A lone tyrosine, set in a helix near the end of the target's chain, sits amid the loops and strands of the site we are looking at. The target is a DUF3010 domain-containing protein from Gammaproteobacteria, possibly just one domain of it, and the binder is a nanobody. All structures and outcomes here are computed, and no experiment backs them.

Here is the target: MKICAVELRSNEAVICLLTKSNGLFDLPECRAQKFIMQDSMDNEQMRNFQQTFKKLLDDYQIDRVVIRTRETRGKFAGSAIGFKLEAAIQLIDGVEVDFITSQEIKQKLKRNPLAIEFRATGLRQFQEAAFMTGYAYLGK

And here is the starting nanobody: QVQLVESGGGLVQAGGSLRLSCAASGSISSNSAMGWYRQAPGKQRELVAAINSEGMRFYADSVKGRFTLSRDNAKNTVYLQMNSLKPEDTAVYYCNVKSDGDYWGQGTQVTVSS

Computed backbone of the complex, before any changes:
Amino acid sequence: MKICAVELRSNEAVICLLTKSNGLFDLPECRAQKFIMQDSMDNEQMRNFQQTFKKLLDDYQIDRVVIRTRETRGKFAGSAIGFKLEAAIQLIDGVEVDFITSQEIKQKLKRNPLAIEFRATGLRQFQEAAFMTGYAYLGK
Amino acid sequence: QVQLVESGGGLVQAGGSLRLSCAASGSISSNSAMGWYRQAPGKQRELVAAINSEGMRFYADSVKGRFTLSRDNAKNTVYLQMNSLKPEDTAVYYCNVKSDGDYWGQGTQVTVSS
Repeated sequence: MKICAVELRSNEAVICLLTKSNGLFDLPECRAQKFIMQDSMDNEQMRNFQQTFKKLLDDYQIDRVVIRTRETRGKFAGSAIGFKLEAAIQLIDGVEVDFITSQEIKQKLKRNPLAIEFRATGLRQFQEAAFMTGYAYLGK
Repeated sequence: QVQLVESGGGLVQAGGSLRLSCAASGSISSNSAMGWYRQAPGKQRELVAAINSEGMRFYADSVKGRFTLSRDNAKNTVYLQMNSLKPEDTAVYYCNVKSDGDYWGQGTQVTVSS
């Protein structure tokens, strides 16, 4: 299974590609690290985000997108722009989108601690949350 | 209170094989992760291979297809089978266990001559 893990923060969709096959875990090479929305009130920018994201999924033959959930209300609610990007991703034809909560991630990492230091991944530091999301999702 | 004993290092010609072993003693949680890192002179320590508590394995790109990590949970021992060794594999190899703490062995030297 090849997944695109997503952390939505502020006006960005930060991504990390991960694979798991027969107990083998891997980080596929990917040039794209995040997608930035500058004006979510611009219909063309929203369409371009969705089309660009879909192209990434097609080019890397992604089986599933996995999104770390955010609160919808309260002091720590996710940004409005982030929820608009989330919806745009959910509406992409032919792609399954799954959600995983921070609580589920924490519980899975407690059962199966990260086996590698993050810096050993070669990923950019801002991708760590997306990586942890995908790592937890692929575990039992 | 975890002690790690590495073995199996040595000198080998390019194209040869070595098998590293790391036996962990003391109290290790059932959700431990184990792995191998290496450090060549003047370089930062890098991941070689790791296995989490459910058996999910990760390999650095530089060793994929040549190295195989396996784990014997009954003996709390991890093995690294290193085939098709290259001079760039020359390093001190450190065993690592991640459980209720982060534990490291003293290292075992692997030298691959051309």

Numbering runs sequentially along each chain, not by an antibody scheme. At the outset, the nanobody's CDR2 pairs backbone to backbone with target G23 and F25 and reaches that tyrosine, Y135. Its CDR1 meets target K110 and P113, while its framework meets target E117. Each candidate makes swaps in the best nanobody so far, the incumbent, and is compared with it.

We begin with N52->D/S99->G. In CDR2, N52 hydrogen-bonds to target Y135; S99, in CDR3, has no steady contact. The candidate ranks higher and becomes the incumbent. D52 keeps that bond and adds one to target N112, while G99 stays out of contact. The aspartate is the likelier contributor, though the swaps are not separated.

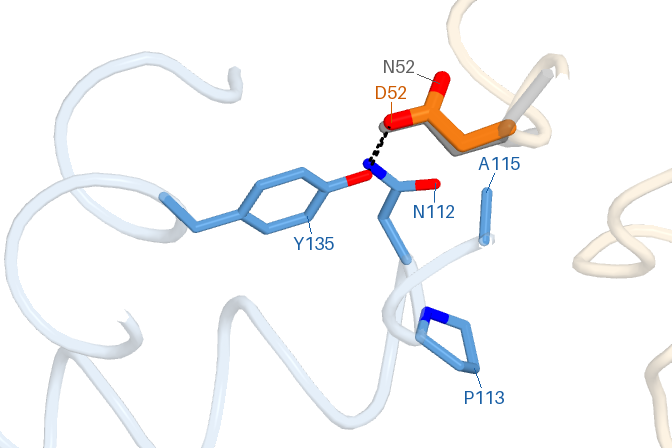
N52->D beside target N112 and Y135, with the old side chain gray, the new one orange and target residues blue. These views use one predicted model apiece and draw its polar contacts as dashes; the text goes by what most predictions agree on, which may be fewer bonds.

Now take D52->E, which lengthens the side chain linking target N112 and Y135. It scores far below the incumbent. Glutamate still bonds to N112 but loses Y135, and binder S53 loses a backbone bond to N112. Since the charge is unchanged, the extra carbon probably spoils a close fit.

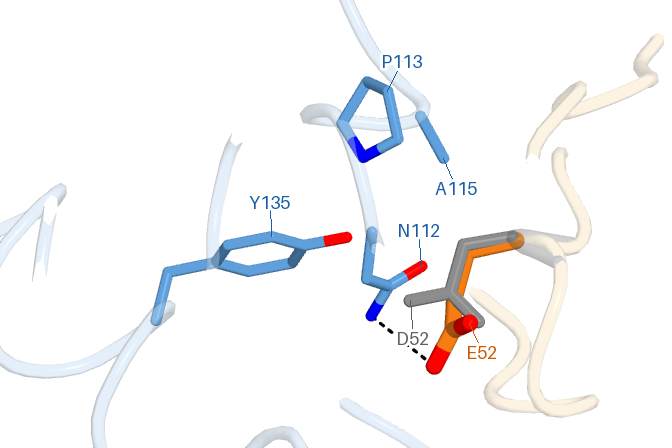
D52->E with target N112, P113, A115 and Y135.

Consider N31->S/D52->E/R57->K/F58->I. N31 bonds to the backbone of target K110, D52 to N112 and Y135, and R57 pairs with G23 and F25; F58 rests against target F25, L27 and I116. The set is predicted to be severely damaging. No reliable binding geometry emerges. E52 is already costly alone, so we learn little about the others.

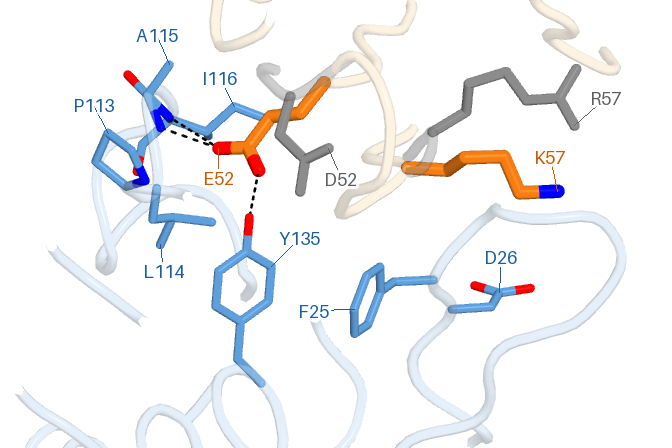
D52->E and R57->K near target F25, D26, A115 and Y135.

With M56->F, we replace a CDR2 methionine lying against target K20, F25, Y135 and L138. This scores above the incumbent and is carried forward. The ring settles against target K20, S21, G23 and L24, and a flat, rigid surface plausibly suits that stretch better than a flexible chain. Binder D52 trades its Y135 bond for a salt bridge to K20, and framework Y37 and R45 engage target E117.

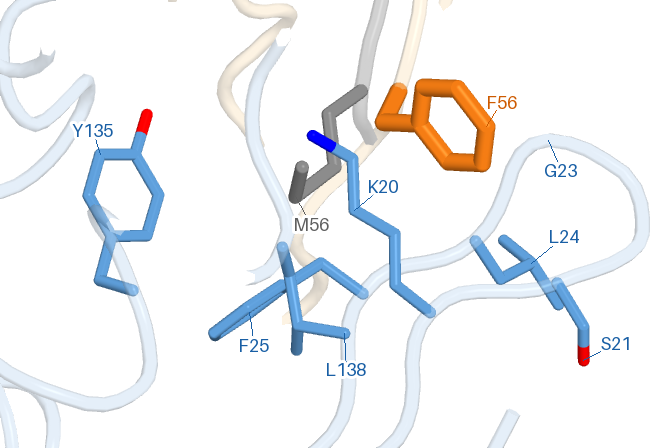
M56->F among target K20, S21, G23, L24, F25 and Y135.

Next comes D52->N/G99->D/G101->S/D102->S. D52 holds target K20 and N112, while the three CDR3 residues have no lasting contacts. The candidate ranks far lower, and its placement on the target becomes uncertain. Neutralizing D52 would remove its salt bridge, but the starting design docks with asparagine there, so altered CDR3 shape may matter too.

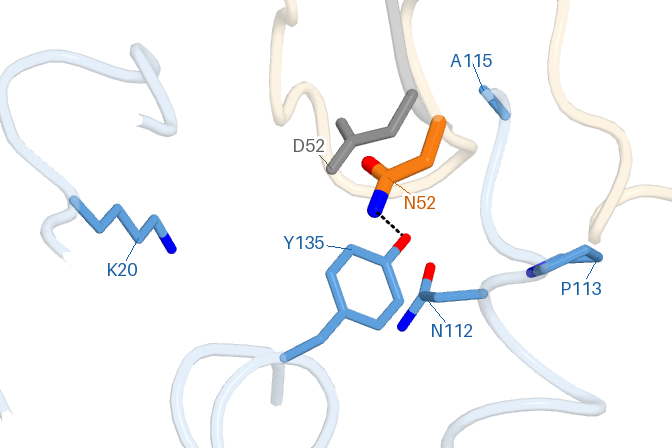
D52->N with target K20, N112 and Y135.

In D52->S/F56->M, both swaps concern neighbors of target K20: the aspartate pairs with its charge and the ring lies against it. The result scores below the incumbent. Serine retains a bond to target N112 without the salt bridge, methionine returns to its earlier patch, and framework contacts with target E117 drop away. Either swap could contribute.

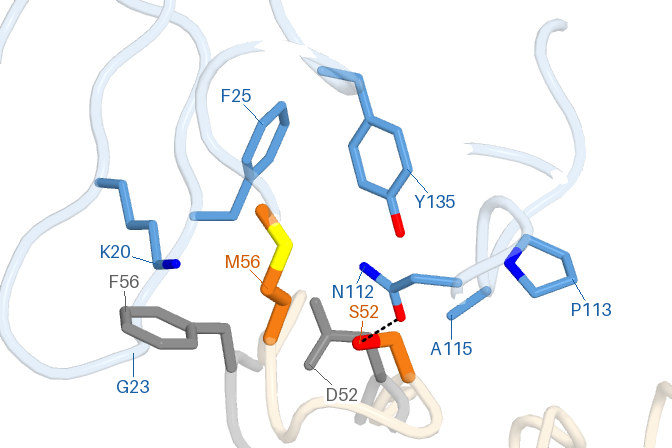
F56->M and D52->S near target K20, G23, F25 and N112.

What about E54->D/K98->R? E54, in CDR2, forms a salt bridge with target K20 and touches N112, G139 and K140. K98, in CDR3, leans on target A115 and I116. The pair is predicted to be tolerated, ranking about level, and the incumbent stays. D54 gives up the bridge but hydrogen-bonds to N112, while R98 reaches the backbone of target L114 and touches E117. Gains and losses may simply cancel.

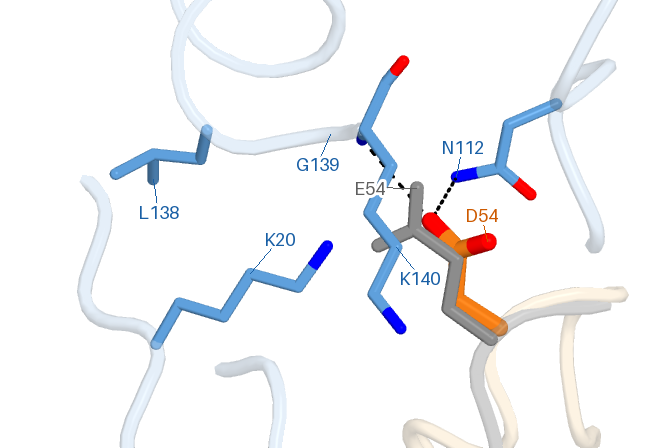
E54->D with target K20, N112, G139 and K140.

F56->W/R57->L enlarges the ring against target K20 through L24 and replaces an arginine whose backbone pairs with target G23 and F25. The ranking is essentially unchanged, and neither swap is kept. Tryptophan covers the same residues, and leucine preserves the pairing while touching target L24, although binder D52 loses its K20 bridge. Position 57 seems to work mainly through its backbone.

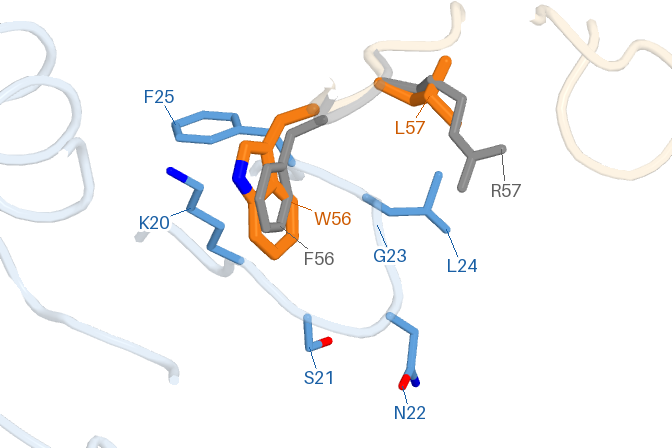
F56->W and R57->L along target K20 through F25.

We turn to N31->Y/I51->E/D52->N/K98->Y. N31 contacts target K110 and P113, I51 only grazes A115, D52 holds K20 and N112, and K98 meets A115 and I116. This combination scores far below the incumbent, with no dependable docked arrangement. Added bulk, a new charge at a hydrophobic position and a lost salt bridge are all possible causes.

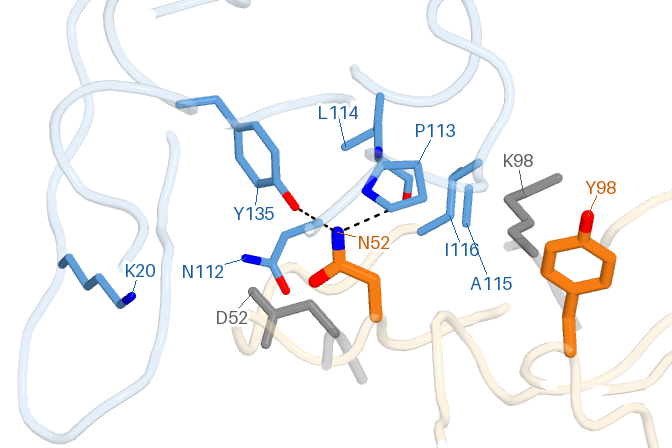
D52->N and K98->Y near target K20, N112, A115 and I116.

N31->A/E54->K changes the asparagine bonded to target K110's backbone and the glutamate bridging to target K20. The predicted damage is large. A31 merely brushes target R111 and P113, K54 makes only glancing contact with N112 and G139, and binder D52 loses its bridge as well. A positive charge near target K20 and K140 is probably repelled, though the missing N31 bond may share the blame.

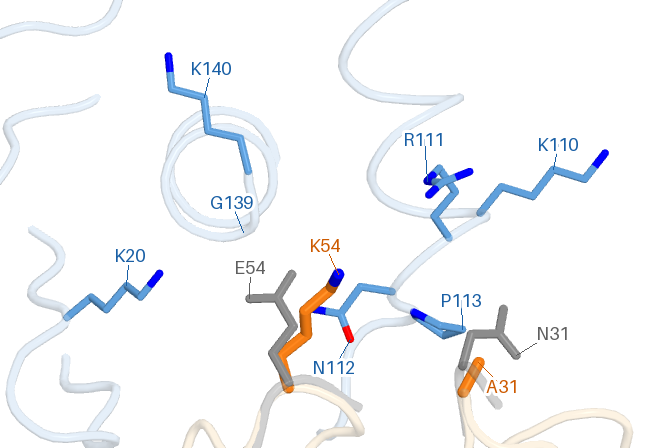
E54->K and N31->A with target K20, K110, N112, P113 and K140.

A50->L/D52->V/R57->E/Y59->T falls entirely within CDR2. A50 touches target A115, D52 holds K20 and N112, R57 pairs with G23 and F25, and Y59 lies on L24. The candidate ranks much lower, and the prediction cannot place it with confidence. Valine can supply neither of D52's polar interactions, and leucine may crowd position 50, but no single cause is established.

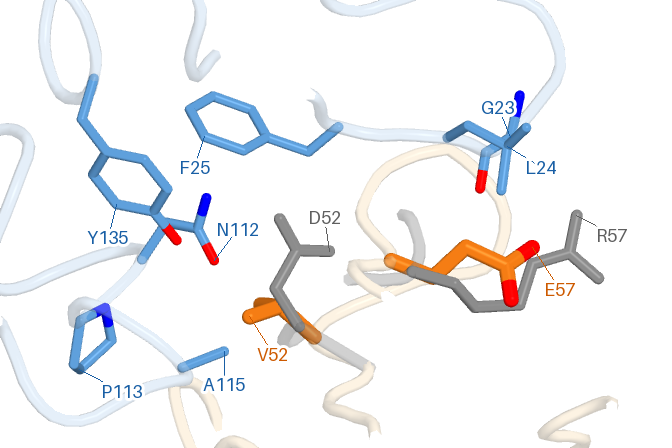
D52->V and R57->E near target G23, F25 and N112, with the variant overlaid on the earlier design's pose.

Then we have N31->Y/I51->L/F56->T/F58->Y. N31 meets target K110 and P113, and I51 skims A115. F56 covers target K20 through L24, while F58 contacts F25, A115, I116 and Y135. Together the swaps are predicted to be strongly damaging, leaving the binding mode unresolved. Losing the ring at 56 or putting a hydroxyl into the largely hydrophobic surroundings of 58 could contribute, as could the other swaps.

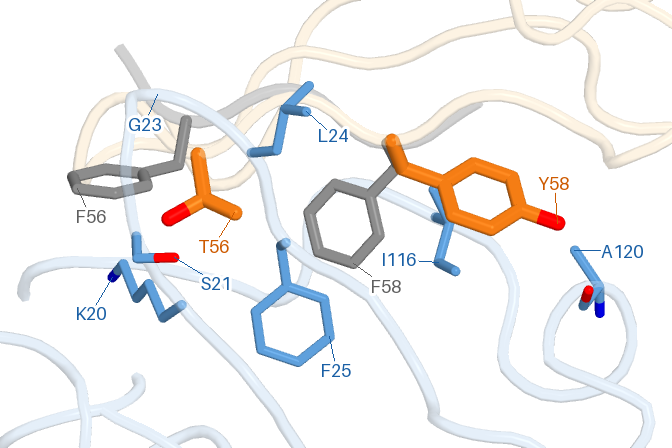
F56->T and F58->Y near target K20, L24, F25 and I116, with the variant superimposed on the earlier design's pose.

F56->L puts a branched hydrocarbon in place of the ring touching target K20, S21, G23 and L24. It ranks lower. Leucine moves to target F25, L27, F131 and Y135, while binder N31 loses its contacts and Y37 its bond to target E117. Hydrophobicity alone seems insufficient: like methionine, leucine favors a different patch, and here the whole binder appears to shift.

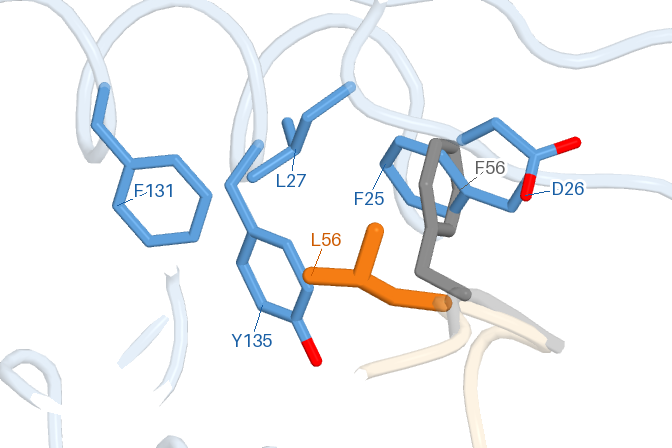
F56->L with target F25, L27, F131 and Y135, the old binder overlaid on the new pose.

Now look at E54->D/R57->F/K98->R/D100->A. E54 bridges to target K20, R57 pairs with G23 and F25, and K98 touches A115 and I116; D100, in CDR3, has no steady partner. The set is predicted to be advantageous and becomes the incumbent. D54 this time combines the K20 bridge with bonds to target N112 and the K140 backbone. F57 maintains the pairing, R98 bonds to target L114's backbone, and binder S53 and W104 gain contacts with target R111 and E117, respectively. The swaps at 54 and 98 made no difference by themselves, so F57, A100 or their combination with that pair presumably matters. The contacts do not say which.

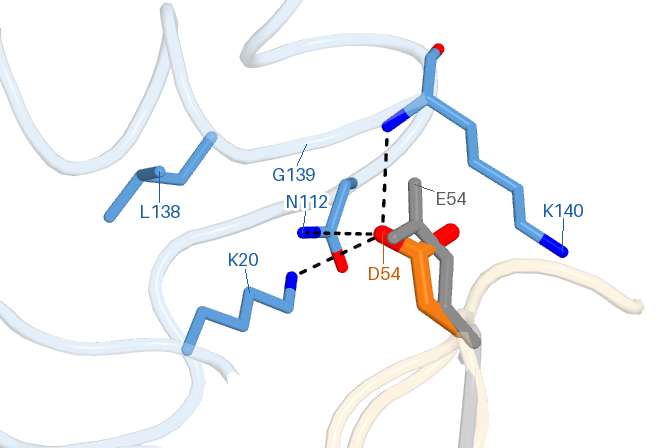
E54->D beside target K20, N112, G139 and K140.

F56->K puts a positive charge where the ring meets target K20, S21, G23 and L24. It scores far below the incumbent, and no trustworthy complex is predicted. Lysine probably costs both the flat contact surface and electrostatic compatibility with nearby target K20.

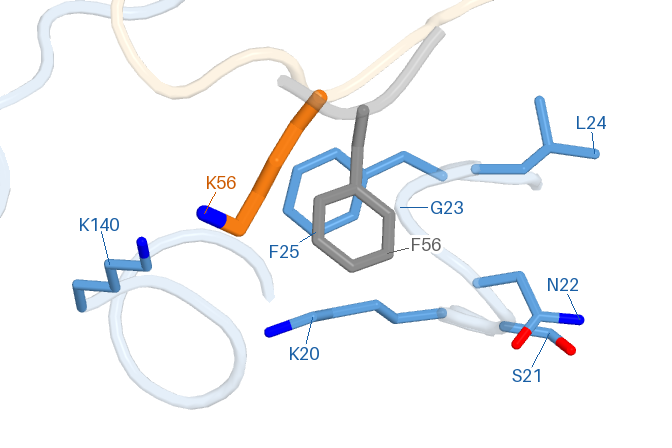
F56->K with target K20 through F25 and K140.

The best design overall carries N52->D/E54->D/M56->F/R57->F/K98->R/S99->G/D100->A. It ranks far higher than the start, with a confidently predicted interface.

Its sequence is: QVQLVESGGGLVQAGGSLRLSCAASGSISSNSAMGWYRQAPGKQRELVAAIDSDGFFFYADSVKGRFTLSRDNAKNTVYLQMNSLKPEDTAVYYCNVRGAGDYWGQGTQVTVSS

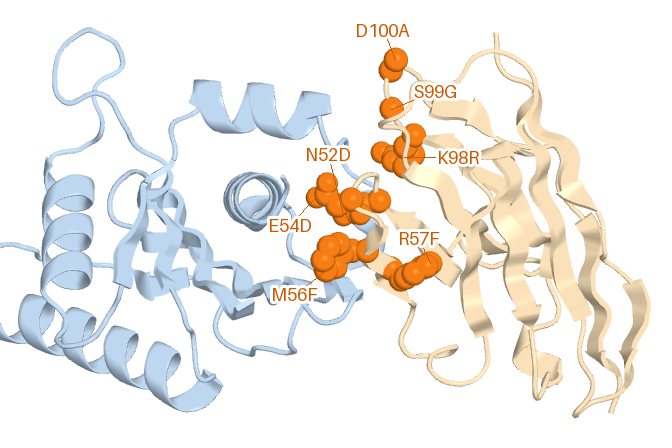
The final complex, with the target pale blue, the binder pale orange and side chains that differ from the start as orange spheres.

So what does this target want? The predictions favor a CDR2 that presents acidic side chains to target K20 and N112: a short aspartate at binder position 52, and aspartate or glutamate at 54. They favor an aromatic ring at 56, phenylalanine or perhaps tryptophan, against target K20 through L24. Position 57 accepts varied side chains while its backbone pairs with target G23 and F25.

Around that core, the best model keeps binder F58 against target F25, L27 and I116, N31 bonded to target K110's backbone, R98 along target L114 through E117, and framework Y37 and R45 on E117. None of these is tested alone. The predictions argue most clearly against glutamate at 52 and lysine at 56, more moderately against leucine or methionine at 56, and, less directly, against a positive charge at 54 or the loss of the charge at 52.